# Fitting a minibinder to glucans biosynthesis protein D

The edge of a beta sheet offers a binder a row of backbone hydrogen bonds, but the side chains around it have to be accommodated too. At this site on glucans biosynthesis protein D, from Gammaproteobacteria, arginines and acidic residues lie among aromatic and aliphatic ones. A binder has to cover the oily surface without stripping water from a charge and leaving it unpaired.

The target sequence: MNTNPEKWARRFAVDFVGGDLKAAAPKGIEPVITLSSGEAKQIEILYIEPIDGYRIQFDWYPTSDSTDPVDMRMYLRCQGDAISETWLYQYFPPAPDKRQYVDDRVMS

The starting binder, 83 residues long: RLFRYSPNLRFSIAKEFERVANDGGRPLWRFVSATATVFDLRTGTSRTQPVDDDAYRGFYYYDDDEDADQNFLTRISPAVLSQ

The two are predicted to dock like this:
Amino acid sequence: MNTNPEKWARRFAVDFVGGDLKAAAPKGIEPVITLSSGEAKQIEILYIEPIDGYRIQFDWYPTSDSTDPVDMRMYLRCQGDAISETWLYQYFPPAPDKRQYVDDRVMS
Amino acid sequence: RLFRYSPNLRFSIAKEFERVANDGGRPLWRFVSATATVFDLRTGTSRTQPVDDDAYRGFYYYDDDEDADQNFLTRISPAVLSQ
């Protein structure tokens, strides 16, 4: 496991479908992630055969107590060239006192 | 059978998970939501929309569950393609 099990995080799994991603893969596909705050860790790339697409997974970790929205940008790059459109997302982190594991399996 | 995509469209599908527990050193994740972004190459515009994810309500997986990502993804992606 490359995750930090003691820290609260939010996991994002973003699948890119379409374009020439498969043709680019032998040359190497690199995710480019830009965040307005926090850190992306445990970054992994997976090929998802049923949709012929590429999944980029990362764990977002807060670096402050701020609840300001986190602007997220991600695209795929091959040999210095962008090979996907840019995924844009605005994540609203919870207040610091809510940044804890919540195991609700027994409540359902 | 491979799904066919419009040559003028590109897609990204973002899934969010939150950590639920650390069962004996095994991080457990819970599905929160999925959103799709459709890029229209003819107009250079994009739109983001929620995905119908009722089938994944209450979905949990451990990091070491080798089949979870593939099974989960294939059920959502067809829904996005159907608009």
């Amino acid at each position: 496991m490359n995750t930090n099990p003691e820290k609260w995080a939010r996991r994002f799994a973003v699948d890119f479908v379409g374009g020439d991603l498969k043709a680019a893969a032998p040359k190497g596909i690199e995710p480019v992630i830009t965040l307005s705050s926090g850190e992306a860790k445990q970054i992994e790339i997976l090929y998802i055969e049923p949709i012929d697409g590429y999944r980029i997974q990362f764990d977002w970790y807060p670096t402050s107590d701020s609840t300001d929205p986190v602007d997220m940008r991600m695209y795929l790059r091959c040999q210095g060239d962008a090979i996907s459109e840019t995924w844009l997302y605005q994540y609203f982190p919870p207040a610091p006192d809510k940044r804890q594991y919540v195991d609700d399996r027994v409540m359902s | 059978r491979l799904f066919r995509y419009s040559p003028n469209l590109r897609f990204s599908i973002a899934k969010e998970f939150e950590r639920v527990a650390n069962d004996g050193g095994r991080p457990l994740w819970r599905f929160v939501s999925a959103t799709a972004t459709v890029f229209d190459l003819r107009t250079g515009t994009s739109r983001t929309q929620p995905v119908d994810d009722d089938a994944y309500r209450g979905f949990y997986y451990y990091d070491d569950d080798e089949d979870a990502d593939q099974n989960f993804l294939t059920r959502i992606s067809p829904a996005v393609l159907s608009q």

Binder strand 1 pairs with the target strand running through R11, A13, D15 and V17. Binder strands 2 and 4 add side-chain contacts, and helix 1 lies against target I48, P50 and I51.

All structures and changes in binding here are computed, not measured. Each candidate makes one mutation in the best design so far and is compared with that design.

## The paired strands and their surroundings

The first candidate, D63N, leaves predicted binding about the same. Binder D63 sits in a loop and forms a salt bridge with target R11, while asparagine makes a hydrogen bond to the same arginine. A neutral polar partner appears sufficient here, and the starting design stays in place.

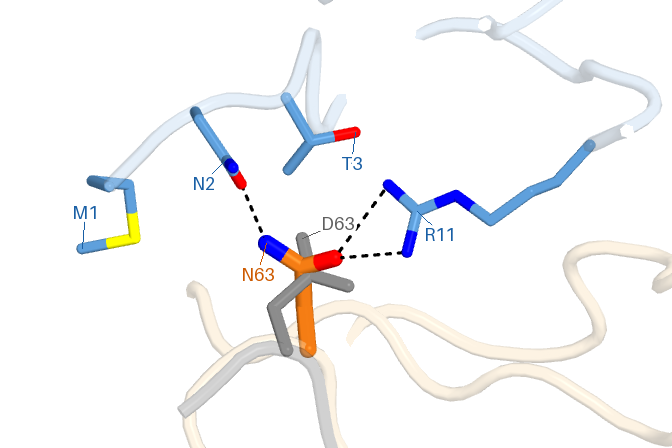
D63N near target M1, N2, T3 and R11, with the old side chain in gray, the new one in orange and target residues in blue. These views use one predicted model apiece and draw its polar contacts as dashes; the discussion ignores those that don't recur across predictions.

With E16K, computed binding goes down sharply. On binder strand 1, E16 forms a salt bridge with target R10, rests against F12 and Y89, and hydrogen bonds to Y89. The lysine variant cannot be placed reliably, plausibly because a positive charge now faces the arginine. The glutamate stays.

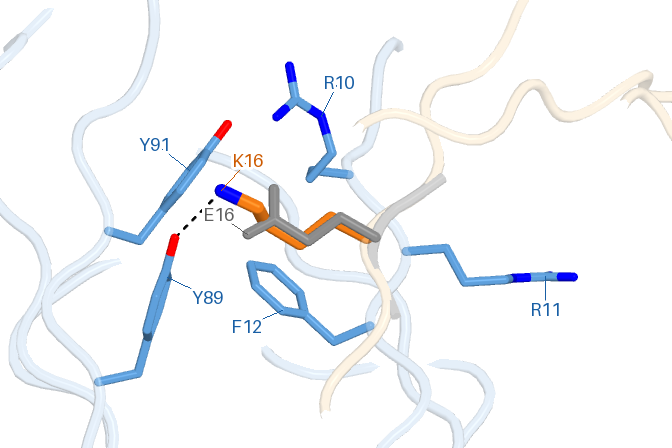
E16K beside target R10, F12 and Y89.

W29E makes a far poorer predicted binder. The tryptophan on binder strand 2 covers target A9, R11 and D59, and its replacement leaves no dependable model of the complex. Glutamate might seem a match for R11, but it gives up a broad, flat ring and could be repelled by D59.

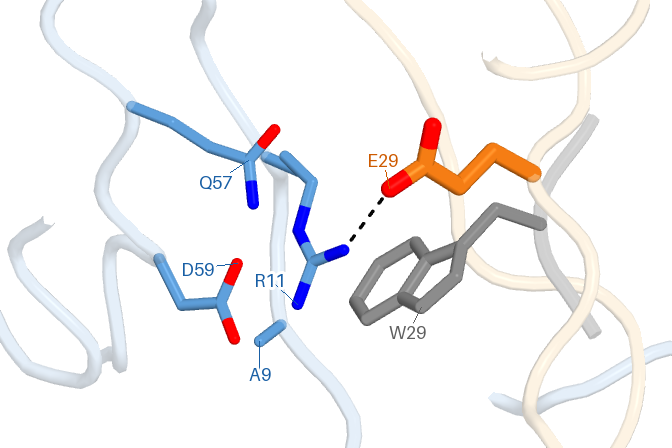
W29E with target A9, R11, Q57 and D59.

Predicted binding is reduced by K15D. Binder K15, on strand 1, pairs its backbone with target A13 and forms a salt bridge with target D15, although it also lies near the positive R55. The mutant's binding geometry is uncertain. Facing target D15 with another acid probably costs more than any attraction to R55 returns.

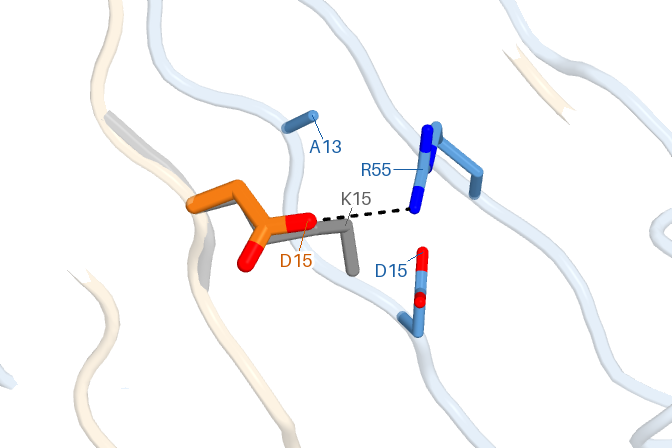
K15D among target A13, D15 and R55.

F3Y has little effect on computed binding. This binder loop residue only grazes target P50, and tyrosine makes no lasting contact, so its hydroxyl seems to have nothing to engage. A hydrogen bond appears elsewhere, between binder E18 and target W8, without an evident benefit.

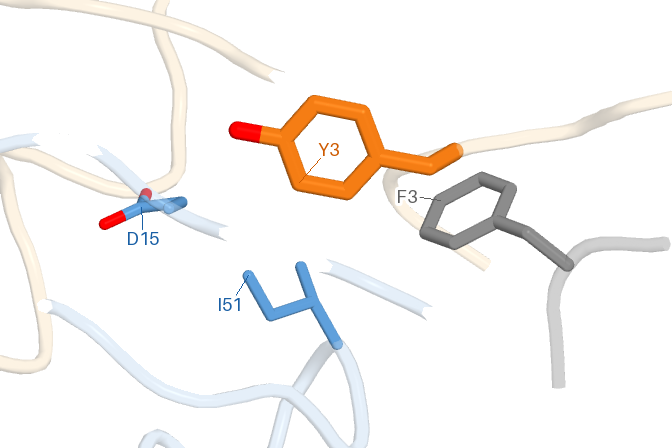
F3Y near target D15 and I51, with the old binder laid onto the new pose.

The F17Q candidate is a poorer predicted binder. Binder F17, on strand 1, both pairs with the backbone of target R11 and lies against that residue. Glutamine could make the same backbone bond, yet no convincing bound arrangement emerges. That points to the ring, since aromatic faces sit well against arginine.

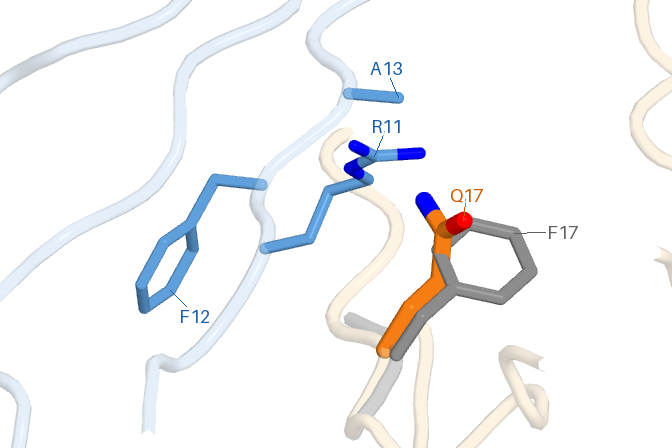
F17Q alongside target R11, F12 and A13.

## The flanks of the sheet

With F39S, computed binding goes up. Phenylalanine on binder strand 2 leans on target E85 and T86, whereas serine only brushes E85, and binder L41 loses its contact there too. Meanwhile strand 1 engages more fully: binder A14 meets target V14, binder E18 hydrogen bonds to target W8, and binder R19 pairs with the backbone of target A9. Removing a bulky ring may let the strands settle together. This becomes the best design so far.

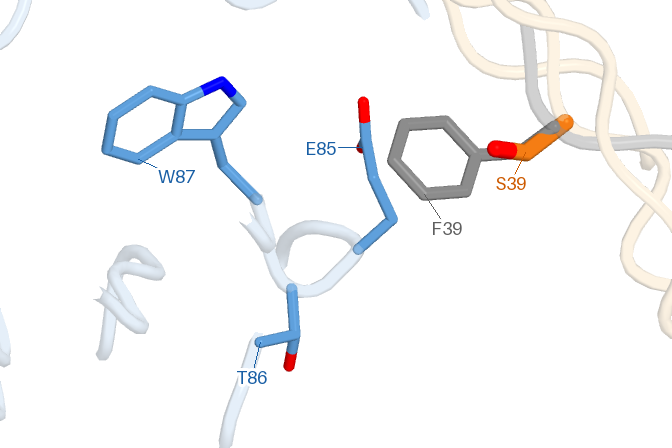
F39S next to target E85, T86 and W87.

D23V improves predicted binding. At the end of binder strand 1, aspartate forms a salt bridge with target R105 but sits close to the negative D103. Valine loses both interactions and makes only slight contact with target D104. Its neighbour, binder N22, gains backbone hydrogen bonds with target V102 and D104, although a few contacts elsewhere disappear. Relief of repulsion and valine's preference for strands may both contribute. D23V is carried forward with F39S.

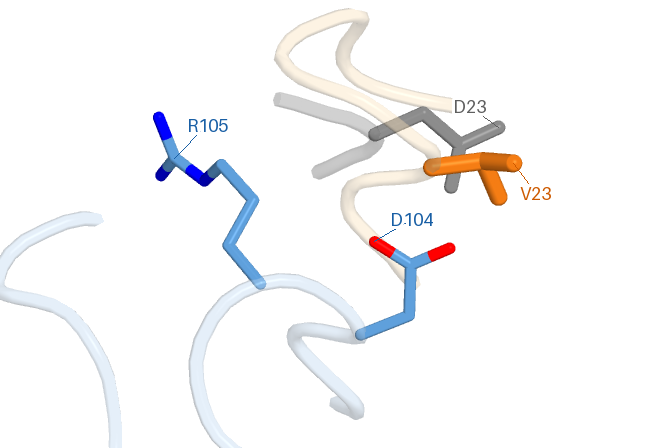
D23V beside target D104 and R105.

Predicted binding is essentially unchanged by Q70E. On binder helix 1, glutamine at this stage just skims target I48, and glutamate just skims P50. Neither is closely engaged, which may be why the added charge matters so little. Glutamine is retained.

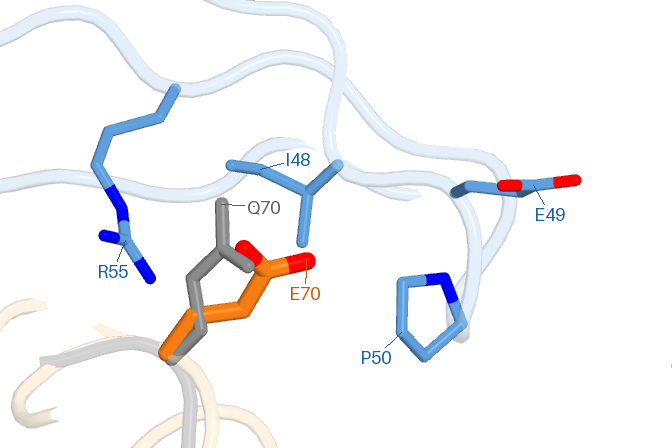
Q70E with target I48, E49, P50 and R55.

N22D is neither a better nor a poorer predicted binder. Besides its backbone bonds to target V102 and D104, binder N22 hydrogen bonds to target E6 and R105. Aspartate trades these for packing and a hydrogen bond with target Y101, while lying close to the like-charged E6. So much rearrangement for no net change suggests that this end of the strand has more than one workable fit.

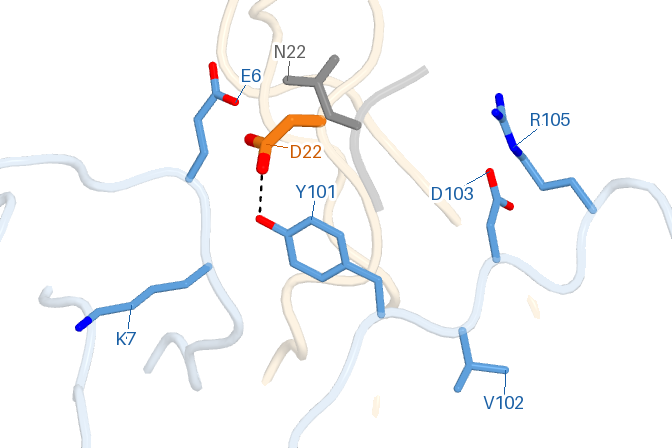
N22D among target E6, Y101, V102, D103 and R105.

Computed binding goes down with V20L. This position on binder strand 1 keeps its backbone bond to target V102, but binder N22 loses its bonds to target V102, D104 and R105. New contacts, including a salt bridge from binder R30 to target D104, do not make up the difference. Leucine branches farther from the backbone than valine and may support the local strand shape less well.

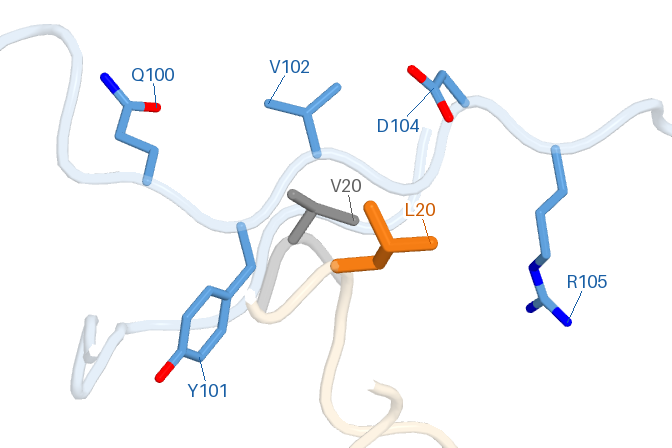
V20L near target Q100, Y101, V102, D104 and R105.

## The helix face

D69L gives a far better predicted binder. Aspartate on binder helix 1 forms a salt bridge with target R55, while leucine makes only light contact with target R11 and Q57. The gains appear along the helix, where binder Q70 now hydrogen bonds to R55 and binder L73 reaches target A13.

The likely reading is that an uncharged, helix-friendly residue lets the helix seat better, outweighing both the lost salt bridge and a new close approach between two acids, binder E66 and target E44. The best design so far is now F39S+D23V+D69L.

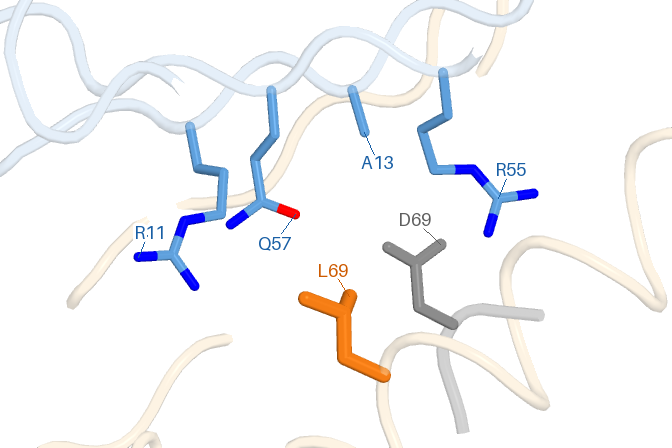
D69L with target R11, A13, R55 and Q57.

With L73E, predicted binding is greatly reduced. One helical turn along, binder L73 nestles against target A13 and R55, and its backbone hydrogen bonds to R55. Glutamate forms a salt bridge with that arginine but lies against target I48 and P50 instead, and distant binder N22 loses its backbone pairing. The new charge pair apparently cannot replace hydrophobic packing on the sheet, so leucine stays.

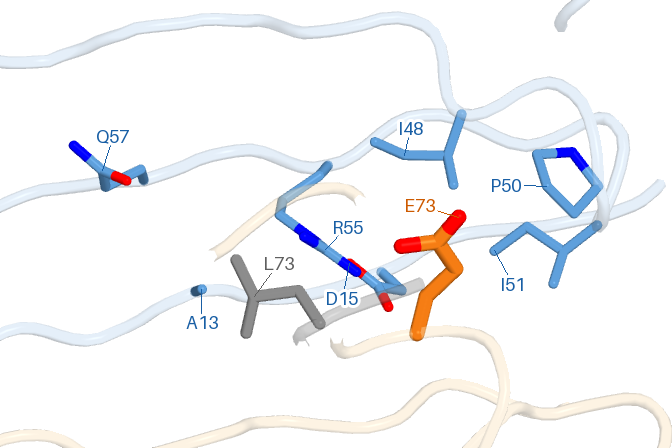
L73E among target A13, I48, P50 and R55.

L69F leaves computed binding about level. The ring makes fuller contact with target R11 and Q57 than leucine does, and binder I13 gains contact with target D15. Since both hydrophobic residues fare alike, shedding the aspartate may matter more at this position than adding contact area. Leucine is kept.

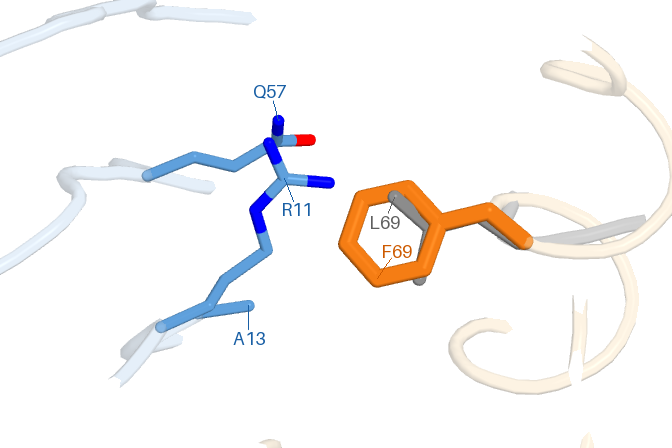
L69F beside target R11, A13 and Q57.

## The binder's N-terminus and the ends of strand 1

L2W sends computed binding steeply down. Neither side chain at this binder loop position holds a contact with the target, so direct contacts do not explain the result. Elsewhere the helix shifts toward target P50 and I51, binder K15 loses its salt bridge to target D15, and binder Y61 and D63 both let go of target R11. The large ring may disturb the binder's own packing.

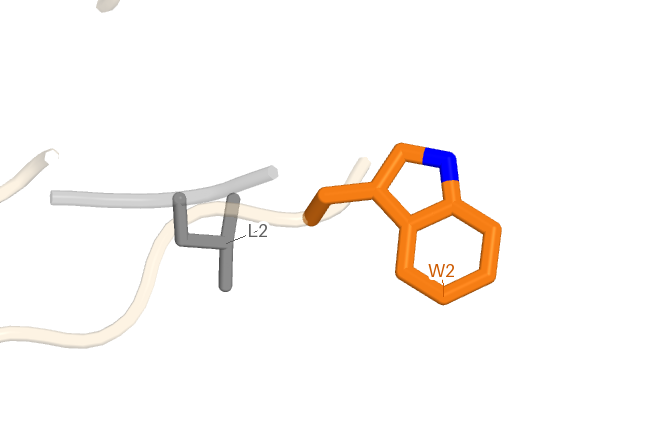
L2W with the old binder laid onto the new pose and no target residue close enough to draw.

With N22S, predicted binding holds steady. Serine preserves the backbone bonds to target V102 and D104 and lies against Y101 and D103, but lacks asparagine's hydrogen bonds to target E6 and R105. Together with N22D, this suggests that those bonds are dispensable. The design keeps asparagine.

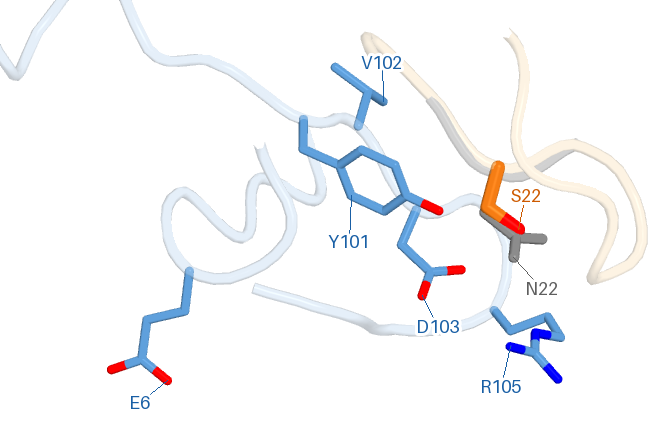
N22S near target E6, Y101, V102, D103 and R105.

V20I is an equally good predicted binder, or close to it. The backbone bond to target V102 persists, and no other contacts change. Isoleucine, like valine and unlike leucine, branches at its beta carbon, which supports the idea that shape near the backbone matters here. Valine remains.

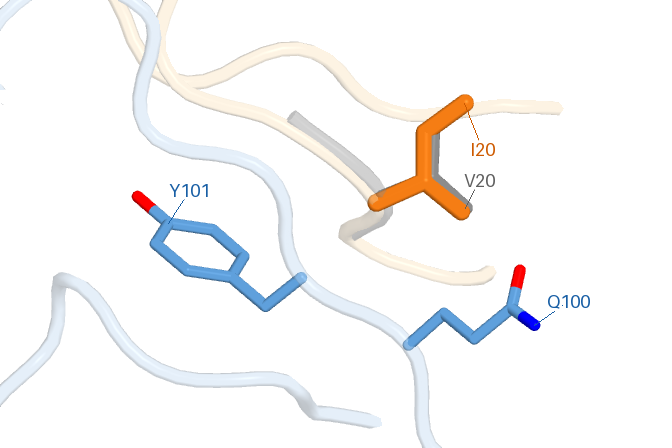
V20I next to target Q100 and Y101.

Computed binding hardly moves with L9Q. At the start of binder strand 1, leucine has only glancing contact with target G18 and G19, as glutamine does with V17 and G18. The position seems too peripheral for polarity to count, and the mutation is not kept.

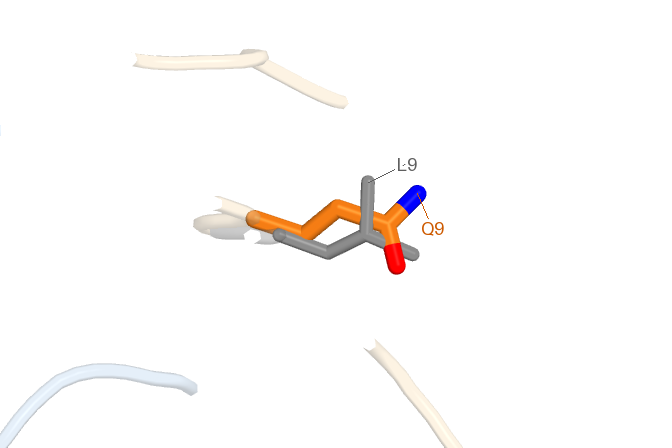
L9Q, with no target residue near enough to be shown.

## What this target wants from a binder

The best design overall is F39S+D23V+D69L, a far better predicted binder than the start, with a confidently modelled interface.

Its sequence: RLFRYSPNLRFSIAKEFERVANVGGRPLWRFVSATATVSDLRTGTSRTQPVDDDAYRGFYYYDDDEDALQNFLTRISPAVLSQ

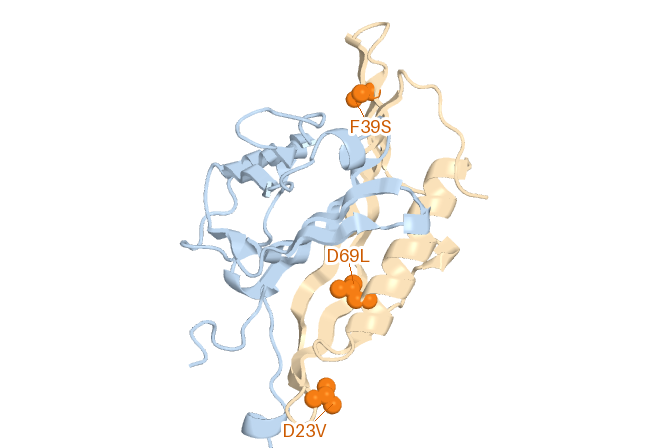
The whole final complex, with the target in pale blue, the binder in pale orange and the side chains changed by F39S+D23V+D69L as orange spheres.

The predictions favor a binder strand that pairs with the target backbone from A9 to V17 and continues along V102 and D104. On that strand, they favor lysine at binder position 15, facing target D15, and glutamate at 16, facing target R10 and Y89. Around target R11 they favor aromatic rings, supplied by binder F17 and W29. Reversing either charge, or exchanging either ring for the polar residue tried, reduces predicted binding.

On the flanks, the preferred binder residues are a small serine at 39, an uncharged valine at 23 and a beta-branched side chain at 20. The helix does best with leucine or phenylalanine at 69 and leucine at 73. Binder positions 3, 9, 22, 63 and 70 tolerate the substitutions tried.

The predictions argue against tryptophan at binder position 2, leucine at 20, and acids at 23, 69 or 73. Each of those acids forms a salt bridge with a target arginine, yet a hydrophobic residue gives better computed binding in every case. On this surface, a charge pair has to be weighed against its neighbouring charges and the packing it may displace.